Interviewer: The target is a bacterial JAB1/MPN/MOV34 metalloenzyme domain-containing protein.

Target sequence: MKMEKAKIVKIPRFIYNRMLEHCYRKLEKRYYDYELQEQKAYGLLSGEVLDDESVLIKNIYPLYKNGRYEDKERMDKKMKEFAIPSETPLEKRGWVVDNKEMGVILSDCIKEDTEIVGAYHMHRVSWTTDILRDTPTTLDTELAKDSETIAVIISMVNPQKPIVRFFYEGLPDRELECNILEDR

Starting nanobody, numbered sequentially: EVQLVESGGGLVQPGGSLRLSCAASGFTFSYYWMYWVRQAPGKGLEWVSEISYLGKRIKYADSVEGRFTISRDNAKNTLYLQMNSLRPEDTAVYYCAKDEDPGRLSRDRIISRGQGTLVTVSS

Co-folded model of the target and the binder:
Amino acid sequence: MKMEKAKIVKIPRFIYNRMLEHCYRKLEKRYYDYELQEQKAYGLLSGEVLDDESVLIKNIYPLYKNGRYEDKERMDKKMKEFAIPSETPLEKRGWVVDNKEMGVILSDCIKEDTEIVGAYHMHRVSWTTDILRDTPTTLDTELAKDSETIAVIISMVNPQKPIVRFFYEGLPDRELECNILEDR
Amino acid sequence: EVQLVESGGGLVQPGGSLRLSCAASGFTFSYYWMYWVRQAPGKGLEWVSEISYLGKRIKYADSVEGRFTISRDNAKNTLYLQMNSLRPEDTAVYYCAKDEDPGRLSRDRIISRGQGTLVTVSS
């Protein structure tokens, strides 16, 4: 039951679709009143590591806040060291889970007998050195190091053809296969 | 206030066994990954074992795998380390530790530990 040996992510169709719907909503600037008004989408996934070298996703928790402002000094240092220059100002890139949201999510995980096993986020701006943006950045890898989670990279560079890929601890050479579970 | 109180250490012969306990208070125990770390005389801290907040994911250092068993009882706010087949090189002060953040998003977040319990393995 070790996640580092997992080769497959099993994800229910409705959870897969909710990740994409979150991304589309934020890209289209269709914001809820209670969330940050920015074109970023990220969230957590809970589930189980199974004996067949797979991770089963059971729940999705979209995030609406960004704890980056409470840990600004540490995050700014990591952004300066690992981030690629982009049109988005440096202080507005990256995200950290808000402590209040994390508490609510963990309370639900305990009730549902699941553990956090993944985190998803959107890449929306193409780079000259990474046109598709469908793999983890160095920053993604650093932030996921030793987390025992799967980094889910959602490329919305072309919103009509989104790309969703799964990487153990955000390591580009540790990709997992996606098996979408249909509702039947 | 966060408190971690280790117990169960002592003197034991090679090949013997000990069970360490850690009583936790001052935080929601079931939100946190927990760790055992140790410090041998004259050495730095060494990671020994970790366990996820529901106990479903467990890892060990190579030097103790197969001999040590980490477990937790979230109803009693207690962490355990069962140590079997003890060797002289297991002699150390053993510390219970908790992650700084629930969810464990940063690998260098072990910030709270107890006072420790001494384990001496000697003939």
């Amino acid at each position: 039951m070790k996640m580092e040996k997992a080769k497959i992510v099993k994800i229910p169709r409705f959870i897969y679709n909710r990740m994409l719907e979150h991304c589309y909503r934020k890209l289209e600037k269709r914001y809820y009143d209670y969330e940050l008004q920015e074109q970023k989408a990220y969230g957590l996934l809970s589930g189980e590591v199974l004996d067949d070298e797979s991770v089963l996703i059971k729940n999705i928790y979209p995030l609406y806040k960004n704890g980056r402002y409470e840990d600004k000094e540490r995050m700014d240092k990591k952004m300066k060291e690992f981030a690629i220059p982009s049109e988005t100002p440096l202080e507005k890139r990256g995200w950290v889970v808000d402590n209040k949201e994390m508490g609510v999510i963990l309370s639900d995980c305990i009730k549902e007998d699941t553990e956090i096993v993944g985190a998803y986020h959107m890449h929306r701006v193409s780079w000259t050195t990474d046109i598709l943006r469908d793999t983890p950045t160095t920053l993604d890898t650093e932030l996921a190091k030793d987390s025992e989670t799967i980094a889910v990279i959602i490329s919305m560079v072309n919103p009509q053809k989104p790309i969703v890929r799964f990487f153990y601890e955000g390591l580009p050479d540790r990709e997992l296969e996606c098996n979408i579970l249909e509702d039947r | 206030e966060v408190q971690l109180v280790e117990s169960g250490g002592g003197l034991v012969q090679p090949g013997g066994s000990l069970r360490l306990s850690c009583a936790a208070s001052g935080f929601t125990f079931s939100y946190y990954w927990m760790y055992w770390v140790r410090q041998a005389p004259g050495k730095g801290l060494e990671w020994v074992s970790e366990i996820s907040y529901l106990g479903k994911r467990i890892k060990y250092a190579d030097s103790v795998e197969g001999r040590f068993t980490i477990s937790r009882d979230n109803a009693k706010n207690t962490l355990y380390l069962q140590m079997n087949s003890l060797r002289p090189e297991d002699t150390a002060v053993y510390y219970c530790a908790k992650d700084e953040d629930p969810g464990r998003l940063s690998r260098d977040r072990i910030i709270s530990r107890g006072q420790g319990t001494l384990v001496t393995v000697s003939s």

All structures and outcomes here come from prediction, not from measurement.

What does Y31→V + Y53→R do to the binder?

Designer: Y31 in CDR1 lies against the target's helical L106 and I110. Y53 in CDR2 meets target L106 and E115 and hydrogen-bonds to the I116 backbone. The mutant ranks far worse, so the start remains our template. It cannot be placed reliably on the target, perhaps because two rings covering a hydrophobic patch disappear together.

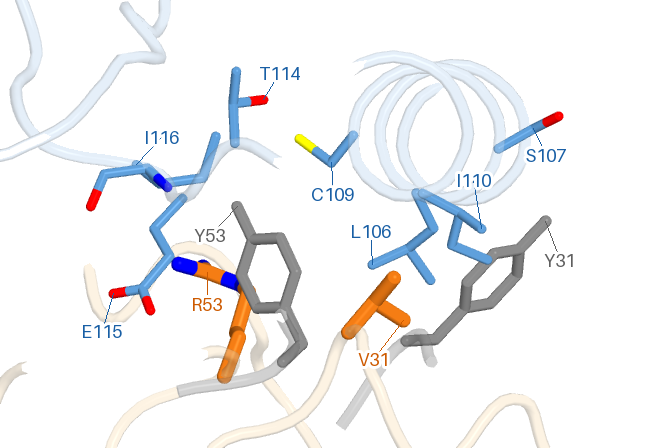
Y31→V + Y53→R near target L106, I110 and E115, with old side chains gray, new ones orange and target residues blue. Each close-up shows one of several predicted models, with close polar atoms joined by dashes; the description keeps to bonds found in a majority of the models.

Interviewer: How about L105→S + R107→T in CDR3?

Designer: L105 touches target M102, and R107 rests against the similarly charged target K145. The mutant scores level with the template, which stays. S105 still reaches M102, while T107 grazes target L143. Either neither side chain is critical, or relieved repulsion offsets lost packing.

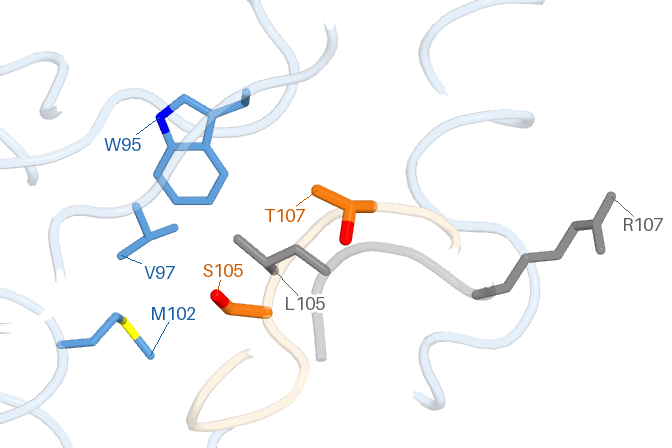
L105→S + R107→T near target W95, V97 and M102, with the old binder overlaid on the new pose.

Interviewer: And E50→T + R104→E?

Designer: E50 in CDR2 only brushes target E148, while R104 in CDR3 hydrogen-bonds to the target's D146 backbone. The ranking is essentially unchanged, and neither swap is kept. Neither new residue holds a contact, and binder K59 loses its salt bridge to target E4, though binder Y31 gains target G103. The R104 bond seems dispensable here.

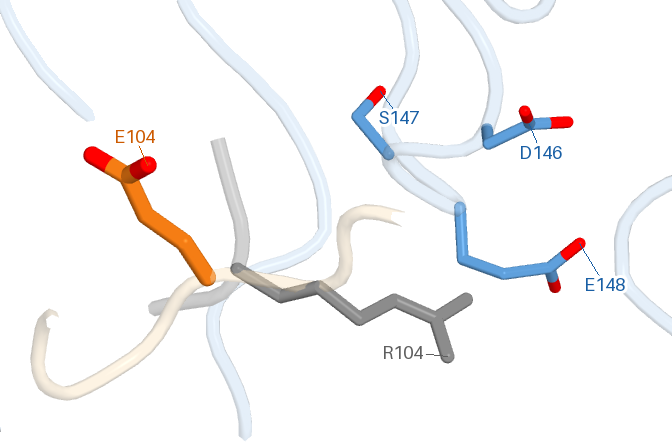
R104→E beside target D146, S147 and E148.

Interviewer: What happens with S30→T + Y31→F in CDR1?

Designer: S30 skims target I110, and Y31 covers target L106 and I110. This mutant outperforms the template in silico and replaces it. T30 remains peripheral, but F31 adds target G103. Binder L54 also reaches target I110, and binder R109 bonds to the target's D146 backbone. A ring without the hydroxyl may suit this nonpolar helix face, although the swaps are not separated.

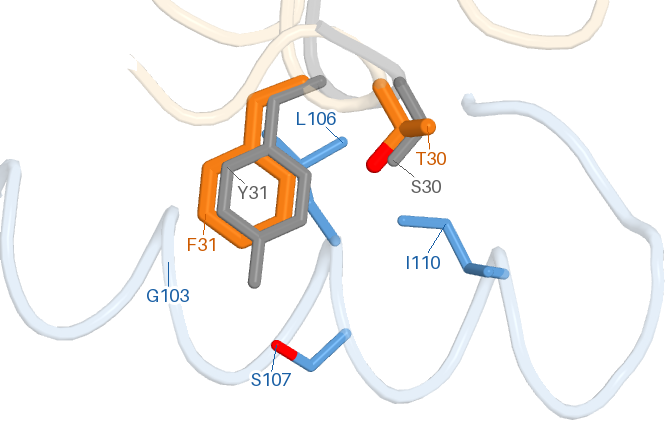
S30→T + Y31→F against target G103, L106 and I110.

Interviewer: What about D101→E + L105→I in CDR3?

Designer: D101 has no stable partner, and L105, in this template's model, touches target L44, V97 and M102. The pair is expected to enhance affinity and is carried forward. E101 just reaches target R74, while I105 meets target L44 and I116. Binder R57 gains target V49 and binder R104 gains target S147, but other contacts vanish, leaving no clear explanation.

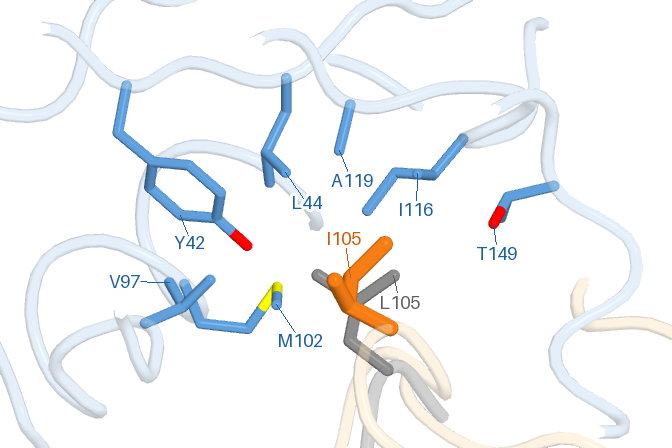
L105→I among target L44, V97, M102 and I116.

Interviewer: How does S52→Y + P102→I fare?

Designer: S52 in CDR2 hydrogen-bonds to E115 on a target strand, and P102 in CDR3 sits against target M102. The mutant scores far below the template. I102 adds target L106, but Y52 merely leans on E115, and binder L54 loses its backbone bond to that residue. Extra packing probably cannot replace these close hydrogen bonds, and removing proline may also loosen CDR3.

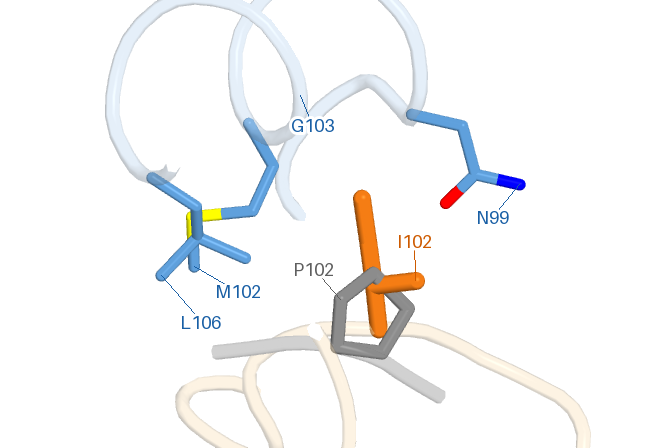
P102→I beside target N99, M102 and L106.

Interviewer: And Y53→D + I105→R?

Designer: Y53 contacts target L106 and E115, and I105 contacts target L44 and I116. Together the swaps are expected to reduce affinity greatly. The pose moves, with R105 forming a salt bridge to target E148 and D53 sitting near the negative E115. Charge repulsion and lost hydrophobic contact plausibly outweigh the new bridge.

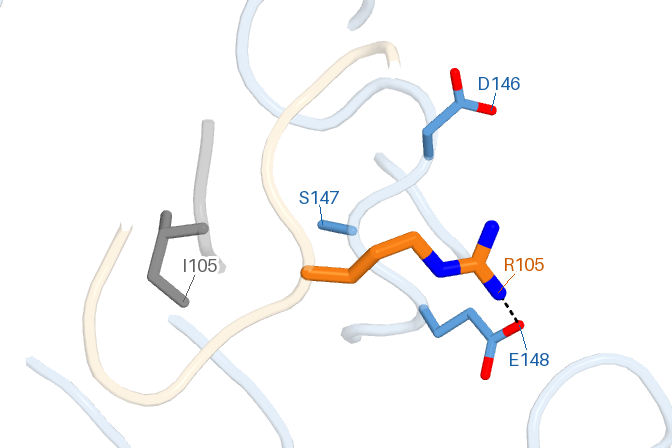
I105→R near target D146, S147 and E148, with the old binder superimposed on the new pose.

Interviewer: What comes of L54→Y + D108→Y?

Designer: L54 in CDR2 lies along target D113 and E115, bonding to the latter through its backbone. D108 in CDR3 has no lasting contact. This mutant underperforms badly in silico. Y54 keeps the bond but now leans on target I110, while Y108 finds target M75, M79 and R93. Binder R57 loses target M3 and V49, so the bulky rings may gain surface at the expense of CDR2's fit.

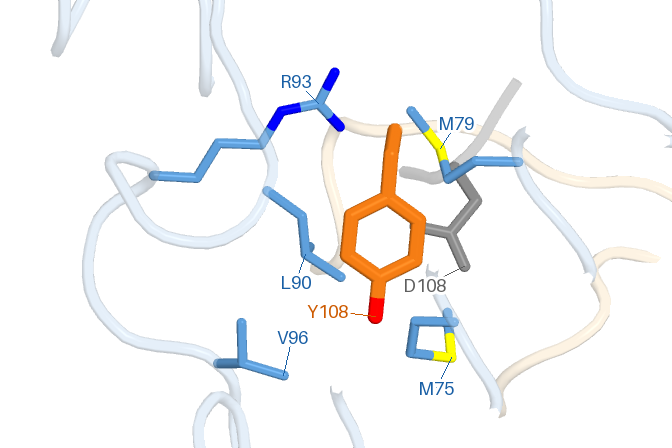
D108→Y near target M75, M79 and R93, with the old binder overlaid on the new pose.

Interviewer: What about F31→T + K56→N?

Designer: F31 spans target G103, L106 and I110. K56 in CDR2 touches target E115 and holds target D113 by a salt bridge and a backbone hydrogen bond. The result ranks far worse than the template. T31 retains only L106, and N56 just skims target M1 and E115. Shorter side chains likely weaken both the helix contact and the charge pairing.

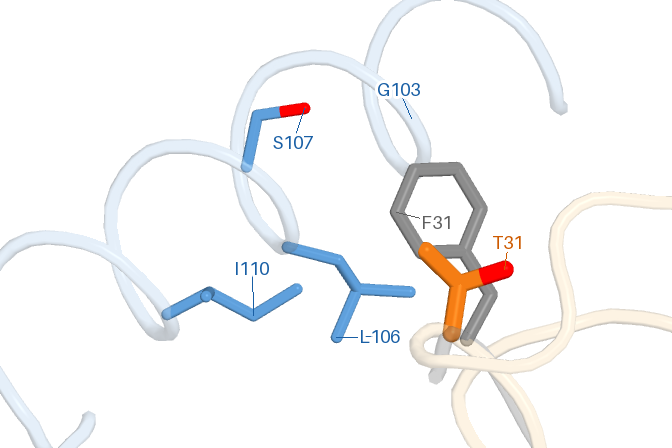
F31→T facing target G103, L106 and I110.

Interviewer: And F31→I + W33→H?

Designer: F31 covers that same helix patch, while W33, also in CDR1, rests on target E148. The mutant scores far below the template. In a shifted pose, I31 touches only target L106 and H33 has no consistent partner. Hydrophobicity alone may be insufficient at 31, though losing tryptophan could matter as much.

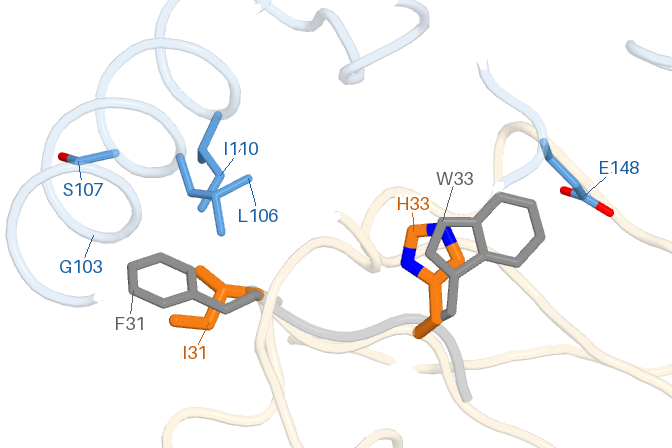
F31→I + W33→H with target G103, L106, I110 and E148.

Interviewer: How does T30→V + I105→L compare?

Designer: T30 by now sits against target I110, and I105 against target L44 and I116. The mutant ranks better and becomes the template. V30 keeps I110, the restored L105 meets target M102, and binder S106 gains a hydrogen bond to target R74. Trading a hydroxyl for a methyl plausibly suits the nonpolar I110, but the CDR3 swap may contribute too.

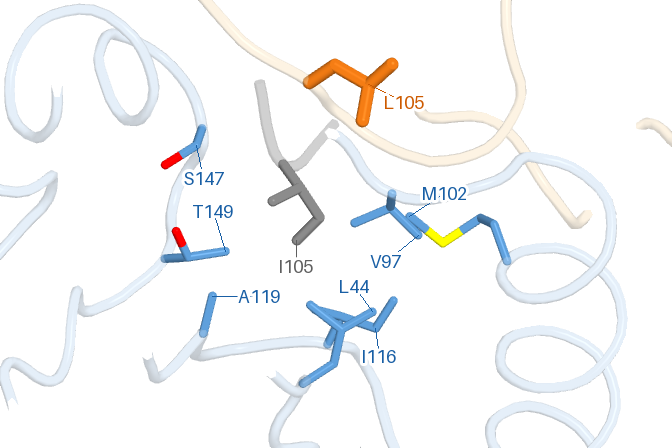
I105→L among target L44, V97, M102 and I116.

Interviewer: What does V30→S + G103→D do?

Designer: V30 contacts target I110, and the binder's G103 in CDR3 lightly brushes target M102 and L106. The pair underperforms in silico. The pose changes as D103 bonds to the target's V97 backbone. S30 scarcely reaches target I110 and binder L54 loses it, so poorer coverage of that residue may be the cost, along with glycine's lost flexibility.

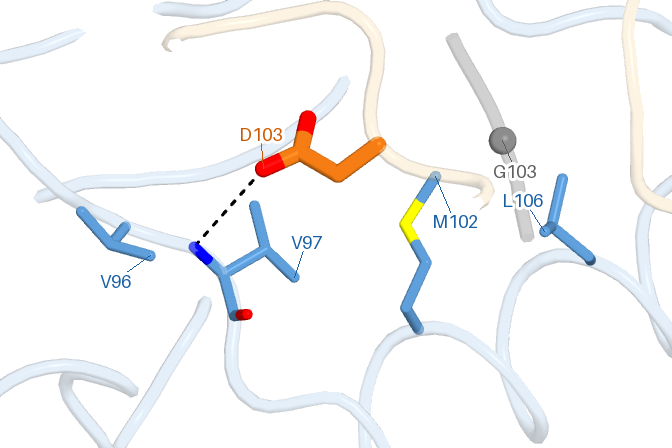
Binder G103→D near target V97, M102 and L106.

Interviewer: And F31→W + L105→R?

Designer: F31 lies across target G103, L106 and I110, and L105 meets target M102. These swaps are expected to reduce affinity. The binder shifts, and W31 loses I110. R105 takes up target D146, S147 and E148 while binder R104 loses them. One arginine apparently just displaces another, with hydrophobic contact given up in the process.

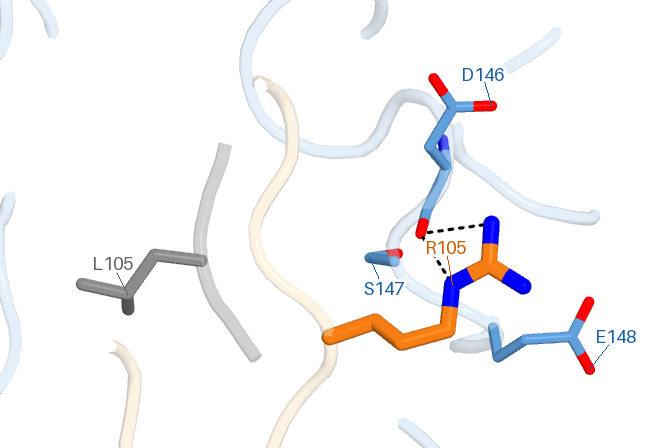
L105→R beside target D146, S147 and E148, with the old binder superimposed on the new pose.

Interviewer: What happens with E101→R + S106→V in CDR3?

Designer: E101 grazes target N99, and S106 hydrogen-bonds to target R74. The mutant scores below the template. That is despite R101 forming a salt bridge with target D71, touching M75, and bonding to N99 and the V97 backbone. V106 cannot keep the R74 bond, which may matter, but the contacts do not readily explain the drop.

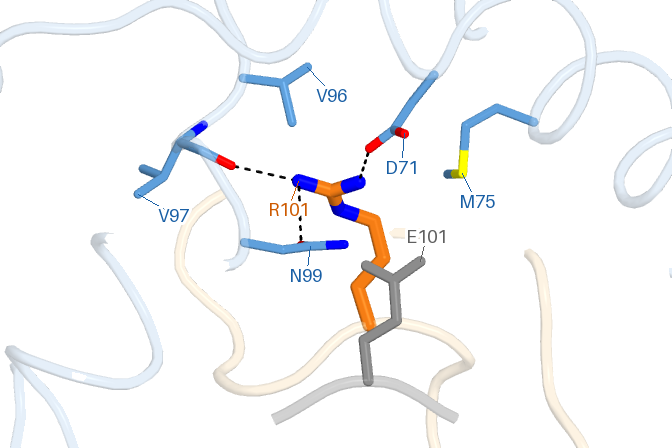
E101→R among target D71, M75, V97 and N99.

Interviewer: How about I58→D + R104→H?

Designer: I58 in CDR2 makes no regular contact. R104 bonds to the target's D146 backbone and lies along S147 and E148. This mutant ranks worse. D58 gains a backbone hydrogen bond with target K2, and H104 keeps D146 and S147 but loses E148. Since glutamate at 104 is tolerated in an earlier template, the charge at 58 may be unsettling CDR2.

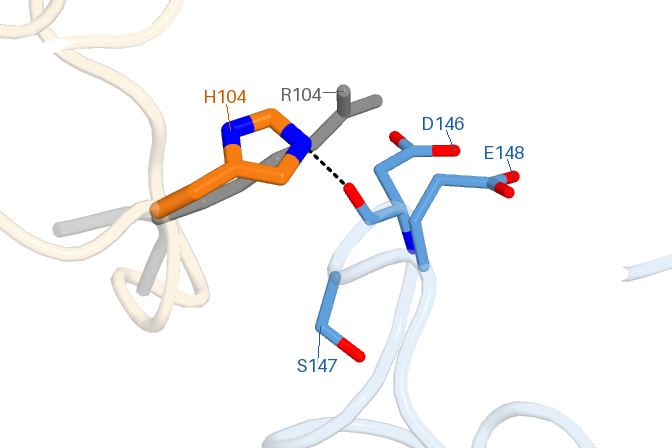
R104→H alongside target D146, S147 and E148.

Interviewer: And G55→R + R109→A?

Designer: G55 in CDR2 hardly reaches target E115, and R109 in CDR3 bonds to the target's D146 backbone. The mutant underperforms by a wide margin in silico. R55 adds no firm contact and A109 has none. Binder W33 and R104 also stop resting on target E148, suggesting a wider loosening around that loop.

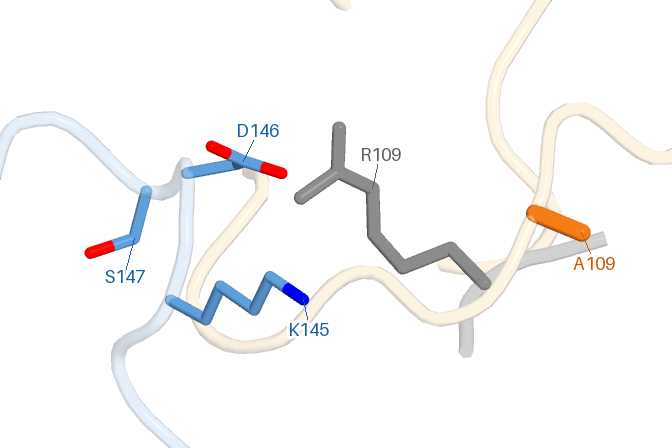
R109→A near target K145, D146 and S147.

Interviewer: What about W33→Y + D108→S?

Designer: W33 leans on target E148, and D108 now touches target K78. The pair is expected to reduce affinity sharply. In an altered pose, Y33 hydrogen-bonds to E148, while S108 only brushes target M75, E87 and R93. A hydrogen bond may be a poor substitute for tryptophan's broad face, and removing an acid beside K78 could add to the loss.

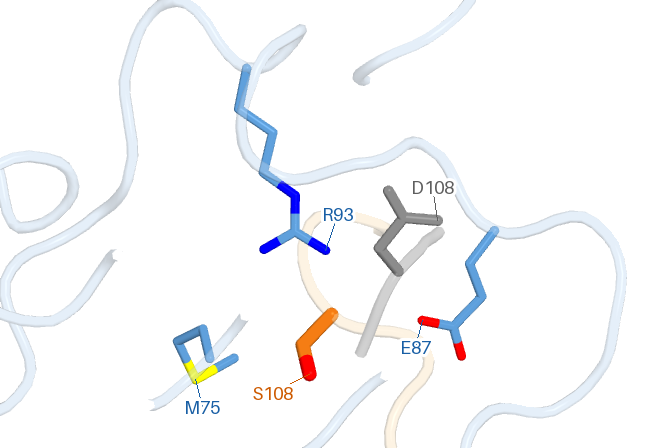
D108→S near target M75, E87 and R93, with the old binder overlaid on the new pose.

Interviewer: How does G55→A + R109→L fare?

Designer: Again, G55 skims target E115 and R109 holds the target's D146 backbone. The mutant scores below the template. A55 stays marginal, L109 finds no partner, and binder S106 loses its bond to target R74. Leucine's side chain cannot donate arginine's hydrogen bond, and the CDR2 turn may prefer glycine. These positions only change together, so either could be responsible.

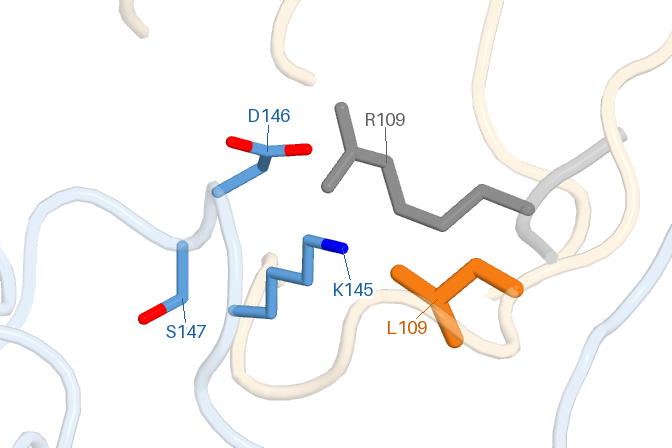
R109→L beside target K145, D146 and S147.

Interviewer: Which design ranks best overall?

Designer: The template carrying S30→V + Y31→F + D101→E relative to the start, with leucine back at 105. It ranks far better than the starting nanobody.

Its sequence: EVQLVESGGGLVQPGGSLRLSCAASGFTFVFYWMYWVRQAPGKGLEWVSEISYLGKRIKYADSVEGRFTISRDNAKNTLYLQMNSLRPEDTAVYYCAKDEEPGRLSRDRIISRGQGTLVTVSS

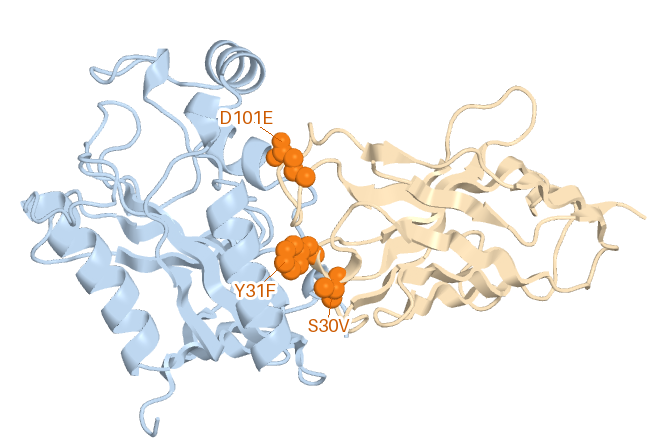
The final complex, with the target pale blue, the binder pale orange and side chains that differ from the start as orange spheres.

Interviewer: So what does this target want from a binder?

Designer: Because the swaps come in pairs, preferences at single positions are inferences. The predictions favor nonpolar cover for the target helix bearing M102, G103, L106 and I110: on the binder, valine at 30, phenylalanine at 31, tyrosine at 53, leucine at 54 and proline at 102. Binder position 105 accepts leucine, isoleucine or even serine, but both mutants with arginine there rank worse.

They also favor hydrogen-bond donors and positive charges facing the target's acidic strand and loops. Binder S52 and R57 engage target E115, binder K56 pairs with target D113, and binder K59 with target E4 and E148. Binder W33 covers target E148, and binder R109 holds the target's D146 backbone. At the edge, binder S106 and D108 offer polar partners to target R74 and K78.

They disfavor shrinking the binder's rings at 31 and 33, placing either charge at 53, and adding bulk at 52, 54 or 55. New CDR3 contacts tend not to improve the predicted ranking when existing ones are given up to make them.